A Nanobody Against 3-Phospho-D-glycerate Guanylyltransferase, One Mutant at a Time

The target is 3-phospho-D-glycerate guanylyltransferase from an unclassified Mesorhizobium; the chain shown may be one domain of it.
Target sequence: MTRAARLPVSGAWALVPVKPFGLAKSRLGALLSAAERNVLAQAMLKDVMEALWQAHGLNGVLVVTSDPEAQSIARSFGAKVLNDPLDTGTNTAVELGLRYLAKAGASRALVVPGDIPFIVADEIEAALFAMDWNPVVLAPARRDGGTNLLGLRGPDVITPAFGPDSFARHLAAAKLLGLEPAILQLSGASNDIDVPGDLMTGKLAGGPARRTRALLARITDLKMRASTQNTLELSRL
The binder is a nanobody, a single antibody domain of 114 residues that reaches its target mainly through three loops, CDR1, CDR2 and CDR3.
Starting nanobody sequence: QVQLVESGGGLVQAGGSLRLSCAASGSTSNILSMGWYRQAPGKQRELVAAISRSGYIYYADSVKGRFTLSRDNAKNTVYLQMNSLKPEDTAVYYCNVRGSLEYWGQGTQVTVSS

Backbone model:
């Protein structure tokens, strides 16, 4: 005889901190104009939001940002928006969102940066699944020792410390509390667009991140045409 | 309403093997995970192994390398292959299914004699 228990399988919220699009991806400034970086950041957020809405097991998505365009994008996907009036960085936005979720009674928070466009719904679901058995779940970034997902059972169980080398900081914080984090190796979520070589990702056909891929392909194509034209103009002198 | 049918428990000597089966039926479209927990006398129920909807599998450290969880999606059935059994694996094993609700099987006894 099967016995059912009324327990929420998911009381989880995704938390997406978003910096102003004008400040996004500054390390690409040598290759991309400010306008191009802005449009790329918008495309990346849209692709992250789509993956979140395709995933099963979320009660909602909270986007924390001061950027009106990011707020508009978030609302178009049905997300809750929390304004970040001080806009002092990613960690303060995450802390603000975690406090909000704790007061609202969320049992789990999954922090998902708005600039990991290759994340897929299955990876989000894997992180939510791991949080059933692990108060802390981590997914490393491919570069800089960073963290591309942070899952917390109890939104206040550790203090977020995103940034370069943050994977080690999150791991150490959990271990100081006697917790062994679940570590997930996620191929989609680990792919960042951060350095010039990453711009060629848009030439891969199909797959996730359709808006980001299409934009990267267009930007790359336009820059190759401009470079060729400039070479032709110079050779005529 | 999900119904769970468990089978495969029993008595076995240390070093032996058993295979547990759990079939879910009824309203299965919203299942997010399936797996096994166990409870020894006087202890709390603990995770043995579970598989997510997307196919990620988690094992308790005490069984990793000895137990294998697999799933037949067409039948909504999970199998726990238990190899190299030890007396400390003796427990009642419960199928667990999570979706909009959480469901537990009635439990099947596994006894490993030394």
């Amino acid at each position: 005889m099967t016995r059912a228990a009324r327990l929420p399988v998911s009381g989880a919220w995704a938390l997406v901190p978003v910096k102003p699009f004008g400040l996004a991806k500054s390390r690409l400034g040598a290759l991309l104009s400010a306008a191009e970086r802005n449009v790329l950041a918008q495309a990346m957020l849209k692709d992250v939001m789509e993956a979140l809405w395709q995933a099963h097991g979320l009660n909602g998505v909270l986007v924390v940002t001061s950027d009106p365009e990011a707020q508009s994008i978030a609302r178009s996907f049905g997300a809750k928006v929390l304004n970040d009036p001080l806009d002092t960085g990613t960690n303060t936005a995450v802390e603000l969102g975690l406090r909000y979720l704790a007061k609202a009674g969320a049992s789990r928070a999954l922090v998902v940066p708005g600039d990991i466009p290759f994340i897929v719904a299955d990876e989000i679901e894997a992180a939510l699944f791991a949080m059933d058995w692990n108060p802390v779940v981590l997914a490393p970034a491919r570069r800089d020792g960073g963290t591309n997902l942070l899952g917390l059972r109890g939104p206040d169980v550790i203090t977020p410390a995103f940034g370069p080398d943050s994977f080690a900081r999150h791991l150490a914080a959990a271990k100081l509390l006697g917790l062994e984090p679940a570590i997930l190796q996620l191929s989609g979520a680990s792919n960042d667009i951060d350095v010039p070589g990453d711009l060629m990702t848009g030439k891969l056909a199909g797959g996730p991140a359709r808006r980001t891929r299409a934009l990267l392909a267009r930007i790359t194509d336009l820059k190759m045409r401009a470079s060729t034209q400039n070479t032709l103009e110079l050779s005529r002198l | 309403q999900v119904q769970l049918v468990e089978s495969g428990g029993g008595l076995v000597q240390a070093g032996g093997s058993l295979r547990l089966s759990c079939a879910a039926s009824g309203s299965t479209s919203n299942i997010l995970s399936m797996g096994w927990y166990r409870q020894a006398p006087g202890k709390q129920r603990e995770l043995v192994a579970a598989i997510s909807r997307s196919g990620y599998i988690y094992y308790a450290d005490s069984v990793k390398g000895r137990f294998t969880l697999s799933r037949d999606n067409a039948k909504n059935t999970v199998y726990l292959q238990m190899n190299s059994l030890k007396p400390e694996d003796t427990a009642v094993y419960y199928c667990n299914v999570r979706g909009s609700l959480e469901y537990w099987g009635q439990g099947t006894q596994v006894t490993v004699s030394s």

Residues are numbered sequentially along each chain as shown, not by an antibody scheme. The target site centers on a helix carrying D122, E125, A126, L128, F129, D132 and W133. Beside it lie the chain's first residues, M1 to A5, a loop from A55 to N59, and R108 on a strand. The helix thus offers a binder two things at once: greasy and aromatic surface from L128, F129 and W133, and negative charge from D122, E125 and D132.

The structures and the outcomes below are all computed predictions, and no experiment has tested any of them. Each mutant was compared with the reference, meaning the best design up to that point, and replaced it only if predicted binding improved. The starting nanobody could not be placed on the target with confidence, so its own contacts are unknown.

1. The first mutant carried two mutations, I57->T in CDR2 and S100->R in CDR3. With no reliable starting pose, what I57 and S100 touched could not be said. Predicted binding was improved, and the double mutant became the reference. In its modelled complex T57 only grazed target F129, and R100 had no lasting contact with the target. These contacts are too thin to explain the gain, and because the mutations came together, neither can be credited alone.

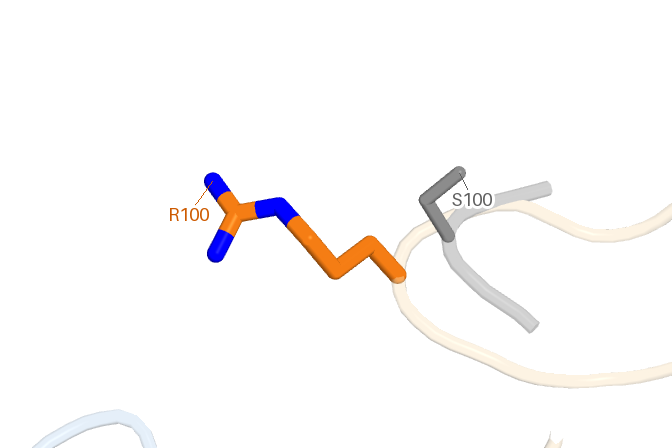
Close-up of S100->R, with the old side chain in gray and the new one in orange; target residues are blue in these views, but none is close enough to be drawn here. Dashes in these pictures mark polar contacts in a single prediction; the text follows the consensus of the predictions, so the two can differ.

2. Next came Y58->P, near the end of CDR2. In the reference, Y58 lay against target F129 and W133, the two large aromatic residues of the helix. The mutation was predicted to weaken binding severely, so the reference stayed as it was. The mutant could not be placed reliably, which leaves no new contacts to describe. A likely reason is that proline's closed ring stiffens the backbone and may have upset the shape of CDR2.

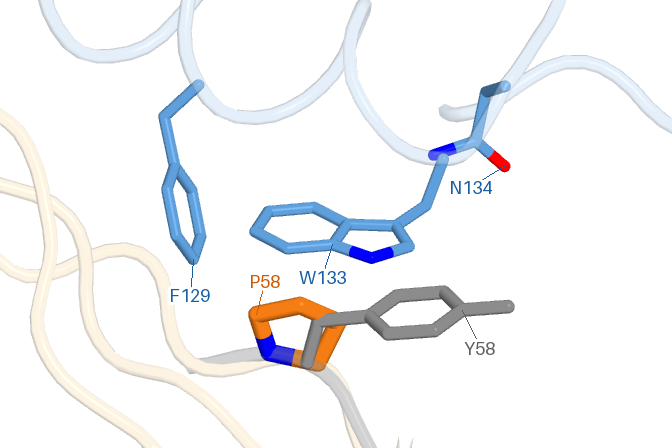
Close-up of Y58->P, the mutant laid onto the earlier design's pose, with target residues F129, W133 and N134.

3. Two neighbors in CDR2 then changed together: I51->V and S52->I. I51 had made only slight contact with target F129, while S52 packed against the same ring. Predicted binding was reduced by a large margin, and the reference was kept. The model gave no dependable pose. The first change trims a greasy side chain slightly; the second swaps a small polar one for a bulky greasy one. This mutant alone cannot show which did the harm.

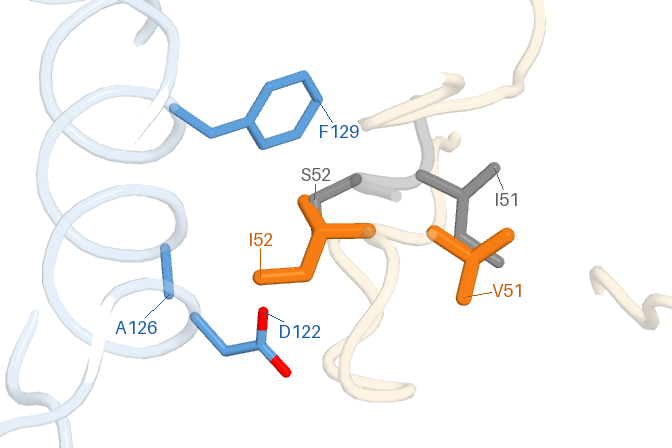
Close-up of S52->I and I51->V, with target residues D122, A126 and F129.

4. The mutation S52->A tested one of those positions by itself. Serine and alanine are close in size, and the main difference is serine's hydroxyl group. S52 still packed against target F129 in the reference. Binding was again predicted to be far weaker, and the reference did not change. The pose was lost here too. Isoleucine and alanine both lack the hydroxyl, so its polarity may matter at position 52, although the model showed no hydrogen bond from S52 to the target.

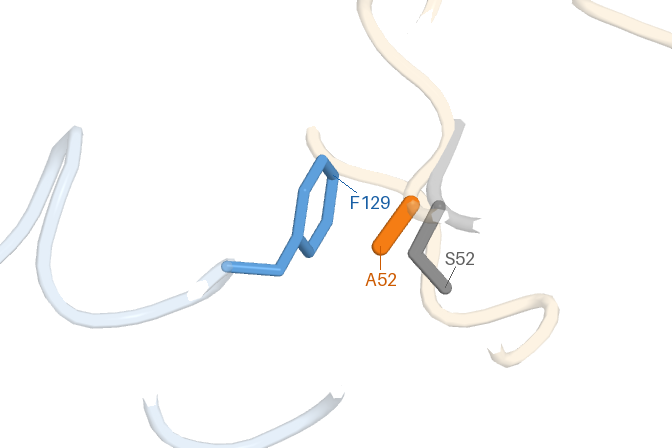
Close-up of S52->A, the mutant laid onto the earlier design's pose, with target residue F129.

5. Position 58 returned with Y58->K, which trades an aromatic ring for a long, flexible chain ending in a positive charge. Y58 was still resting on target F129 and W133. This mutant was predicted to strengthen binding and became the new reference. K58 kept both contacts. Elsewhere, L32 of CDR1 gained contact with target G57, while R53 of CDR2 no longer packed against target E125. One plausible reason is that a positive charge sits well against the electron-rich faces of aromatic rings.

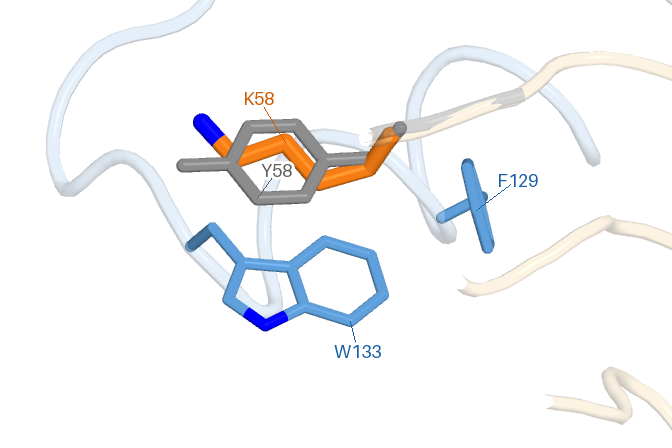
Close-up of Y58->K, the old binder laid onto the new pose, with target residues F129 and W133.

6. Attention moved to CDR3 with R100->H and L101->Y. R100 had no steady contact with the target, and L101 touched target L7 only lightly. Predicted binding was essentially unchanged, so the reference stayed. Yet the contacts had grown: H100 formed a backbone-to-backbone hydrogen bond with target V9, Y101 packed against target R6, L7 and P8, and Y37 of the framework reached W133. The contacts do not explain why so many additions brought no predicted gain.

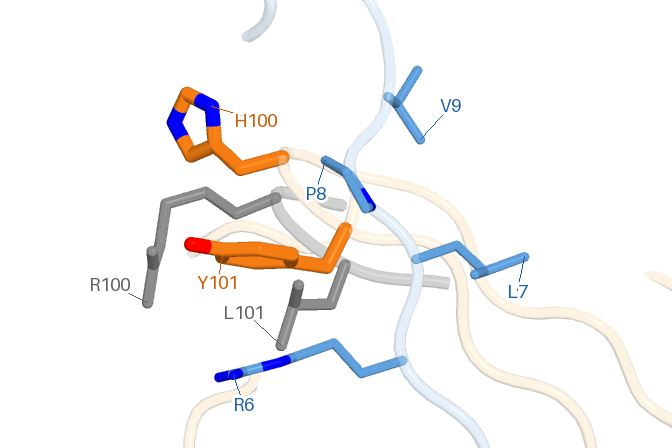
Close-up of L101->Y and R100->H, with target residues R6, L7, P8 and V9.

7. The mutation K58->M kept a long, flexible side chain at position 58 but removed its charge. K58 lay along target F129 and W133. Predicted binding was reduced, plainly though not drastically, and the reference held. M58 touched the same two aromatic residues, but L32 lost its contact with target G57 and R53 its contact with H56. With reach largely preserved, the missing positive charge is the likeliest cause.

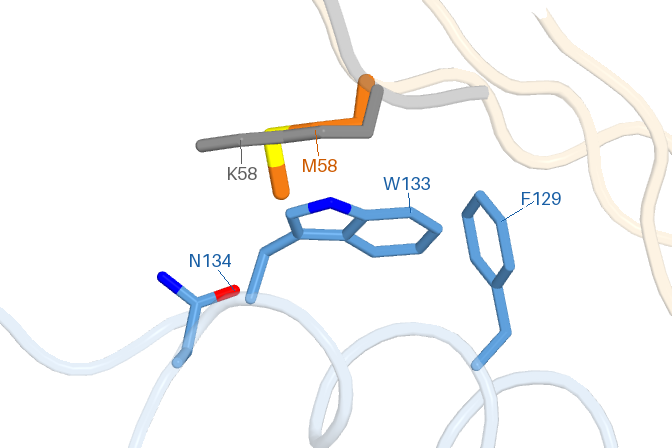
Close-up of K58->M, with target residues F129, W133 and N134.

8. At position 51 the mutation was I51->N, a greasy side chain exchanged for a polar amide. I51 met target F129 only at its edge. The mutant was predicted to bind far more weakly, and the reference remained. No trustworthy pose came out. Since I51 had so little contact with the target to lose, its greasy side chain may serve mostly to support CDR2 from within, a role a polar amide would fill badly.

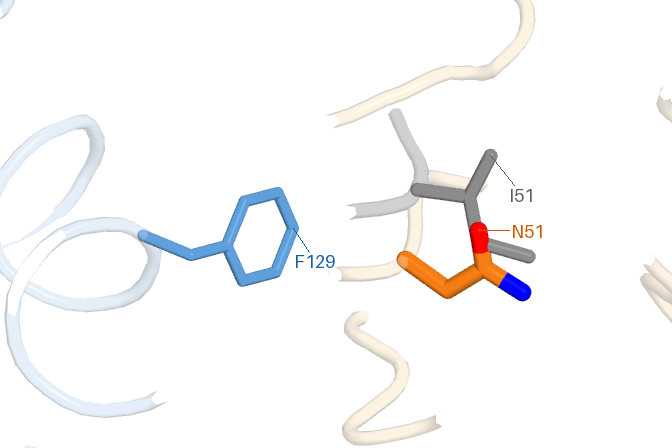
Close-up of I51->N, with target residue F129.

9. A gentler change followed at the same place, I51->L. Leucine has the same number of atoms as isoleucine and is just as greasy, but it branches one carbon further out. The residue being replaced still made only slight contact with target F129. Predicted binding was reduced, though less than with asparagine, and the reference was retained. L51 touched F129 just as lightly, and R53 even gained contact with target E125. The target contacts do not account for the loss; the altered branching may fit less well.

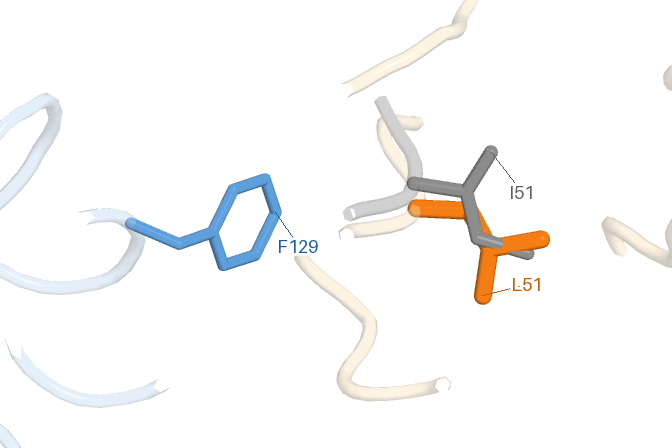
Close-up of I51->L, with target residue F129.

10. The next mutant paired K58->L with L101->I. K58 covered target F129 and W133, and L101 lightly touched L7. The pair was predicted to weaken binding greatly, leaving the reference in place. It had no reliable pose. Leucine, like methionine, brings no charge to position 58, which may be part of the problem. The share due to L101->I is unknown, because that mutation was never tried alone.

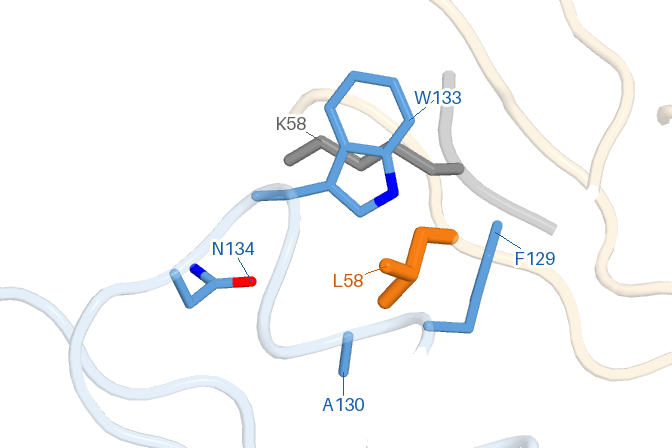
Close-up of K58->L, with target residues F129, A130, W133 and N134.

11. In CDR1, S33->D introduced a negative charge. S33 packed against target F129. Predicted binding was about the same, and the reference was not replaced. The nanobody shifted on the target, and D33 kept F129 while forming a salt bridge with target R6. It also came near D132, which carries the same charge. Y37 gained a hydrogen bond to R6, and R98 packed against R6 despite their like charges. Attraction and repulsion may roughly have cancelled.

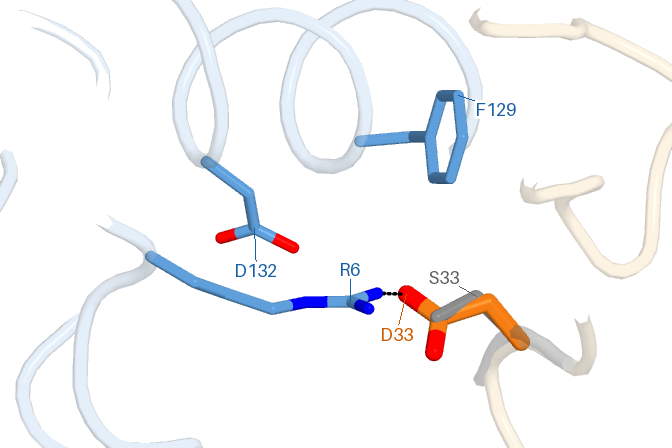
Close-up of S33->D, with target residues R6, F129 and D132.

12. Position 100 was tried alone with R100->N, which replaces a long charged side chain with a short neutral one. R100 had no steady target contact in the reference. Predicted binding was unchanged, to within a small difference, and the reference stayed. N100 made only a faint contact with target V9. Little contact before and little after fits a position where the side chain hardly mattered.

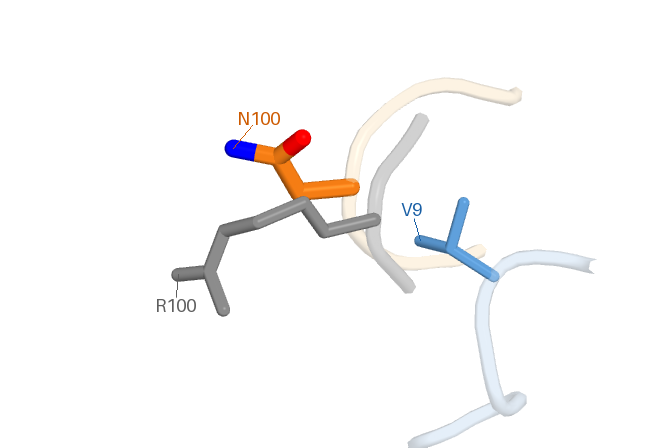
Close-up of R100->N, with target residue V9.

13. The mutation S54->I placed a larger, greasy side chain at the tip of CDR2, where S54 had packed against target D122. Predicted binding was improved, and this mutant became the reference. I54 still packed against D122. The visible gains were in CDR1: N30 packed against target H56 and its side chain hydrogen-bonded to the backbone of G57, while the backbone of I31 hydrogen-bonded to H56. L32 gave up its contacts with H56 and G57. Isoleucine's greater size may have helped, though how it influenced CDR1 is not clear.

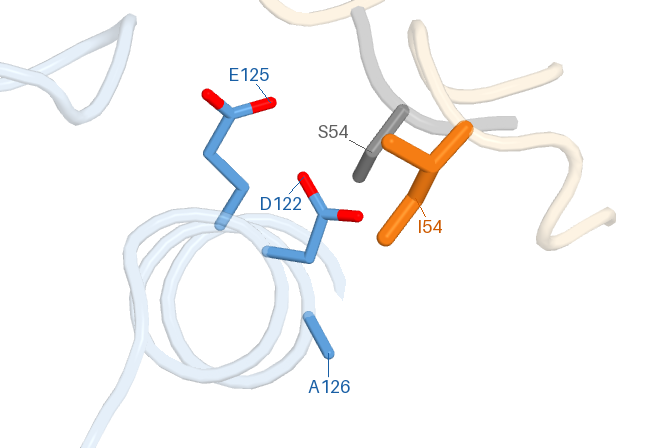
Close-up of S54->I, with target residues D122, E125 and A126.

14. The mutation I31->R put a long, charged side chain into CDR1. I31 contributed a hydrogen bond from its backbone to target H56. The change was predicted to weaken binding drastically, and the reference was kept. R31 found no steady contact. N30 lost both its packing against H56 and its hydrogen bond to G57, and L32 lost target L128. The bulkier, charged side chain probably disturbed the loop, since the bond lost at position 31 came from the backbone.

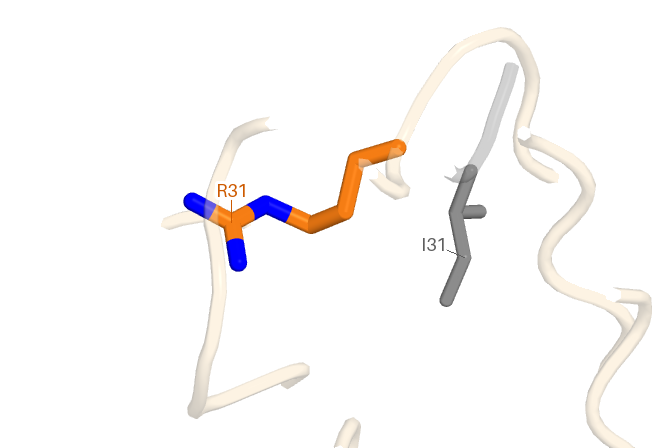
Close-up of I31->R, with no target residue close enough to be drawn.

15. Also in CDR1, M34->R exchanged a greasy side chain for a charged one. M34 had no steady contact with the target. Predicted binding was unchanged for practical purposes, so the reference carried on. R34 made no steady contact either, which fits a position with little direct say in binding.

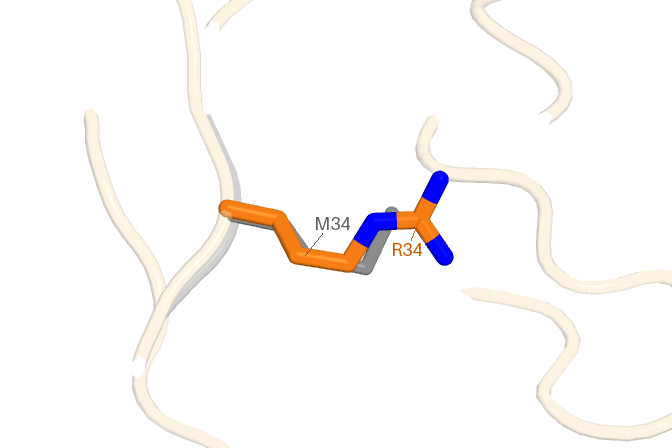
Close-up of M34->R, with no target residue close enough to be drawn.

16. Then N30->R and I51->L were combined. N30 packed against target H56 and hydrogen-bonded through its side chain to the backbone of G57, while I51 lightly touched F129. Predicted binding was reduced severely, and the reference stood. The pose could not be trusted. I51->L had already been unfavorable alone, in an earlier reference, but the loss here was larger. Replacing N30 may therefore have added harm, perhaps by removing its hydrogen bond, but no mutant isolates it.

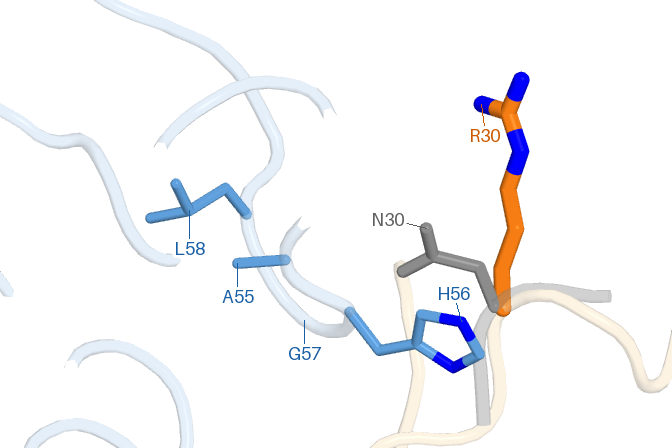
Close-up of N30->R, the mutant laid onto the earlier design's pose, with target residues A55, H56, G57 and L58.

17. The mutation L32->F swapped a compact greasy side chain in CDR1 for a flat aromatic ring. L32 packed against target E125 and L128. The mutant was predicted to bind much more weakly, and the reference was left unchanged. F32 kept E125 but exchanged L128 for H56. CDR2 gained contacts, S52 with A126, R53 with D122 and I54 with E123. Against that, the hydrogen bonds from N30 and I31 disappeared, and A50 lost W133. The bulkier ring probably forced the loops into a less favorable arrangement.

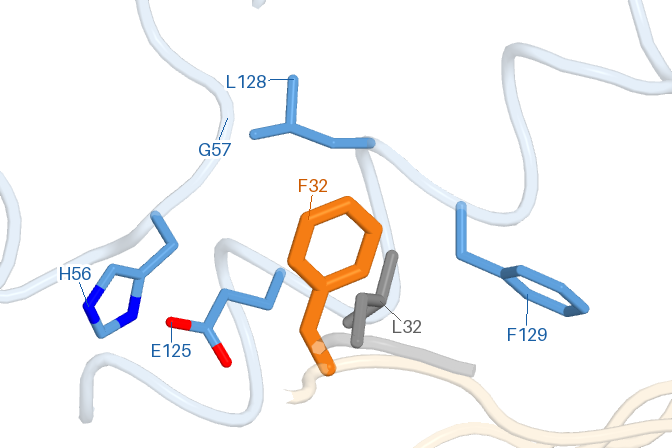
Close-up of L32->F, with target residues H56, G57, E125, L128 and F129.

The best design overall was therefore the mutant from paragraph 13, which carries I57->T, S100->R, Y58->K and S54->I. Its predicted binding was far better than the starting nanobody's, and its modelled interface is held with moderate confidence.
Final nanobody sequence: QVQLVESGGGLVQAGGSLRLSCAASGSTSNILSMGWYRQAPGKQRELVAAISRIGYTKYADSVKGRFTLSRDNAKNTVYLQMNSLKPEDTAVYYCNVRGRLEYWGQGTQVTVSS

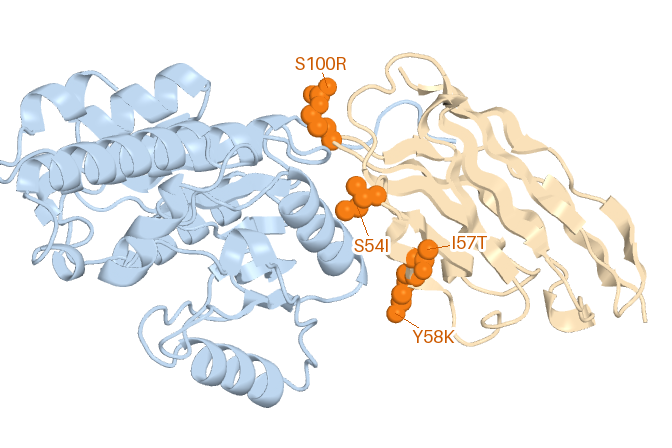
The whole final complex, with the target in pale blue, the binder in pale orange, and the side chains that differ from the start as orange spheres.

What this target wants from a binder, as far as the predictions show, is a CDR2 that covers the helix and a CDR1 that holds the loop around H56 and G57.

In CDR2, the predictions favor lysine at position 58, against F129 and W133. Tyrosine was serviceable, methionine weaker and proline far worse; leucine also failed, but alongside a second mutation. Position 52 favors a small polar serine, as alanine failed alone and isoleucine failed in a pair. Position 51 favors isoleucine: asparagine was much worse, and even leucine cost something. Position 54, beside D122, favored isoleucine over serine, the only two tried. R53 forms salt bridges with D122 and E125 in the final model, a sensible match of charges, though it was never mutated.

In CDR1, the predictions favor keeping leucine at 32, where phenylalanine was too disruptive, and isoleucine at 31, where arginine cost the loop its hydrogen bonds. Asparagine at 30 looks worth keeping for its bond to G57, but its only replacement came with another change.

Other positions were forgiving. Aspartate at 33, arginine at 34 and asparagine at 100 made little difference, so these are places to adjust other properties. The benefit of T57 and R100 remains shared, since they arrived together.

The things to avoid are proline at 58, loss of the charge there, polar side chains at 51, and bulky or charged replacements in the CDR1 stretch from 30 to 32. A longer list of contacts is also no guarantee: the CDR3 pair in paragraph 6 added several without any predicted gain.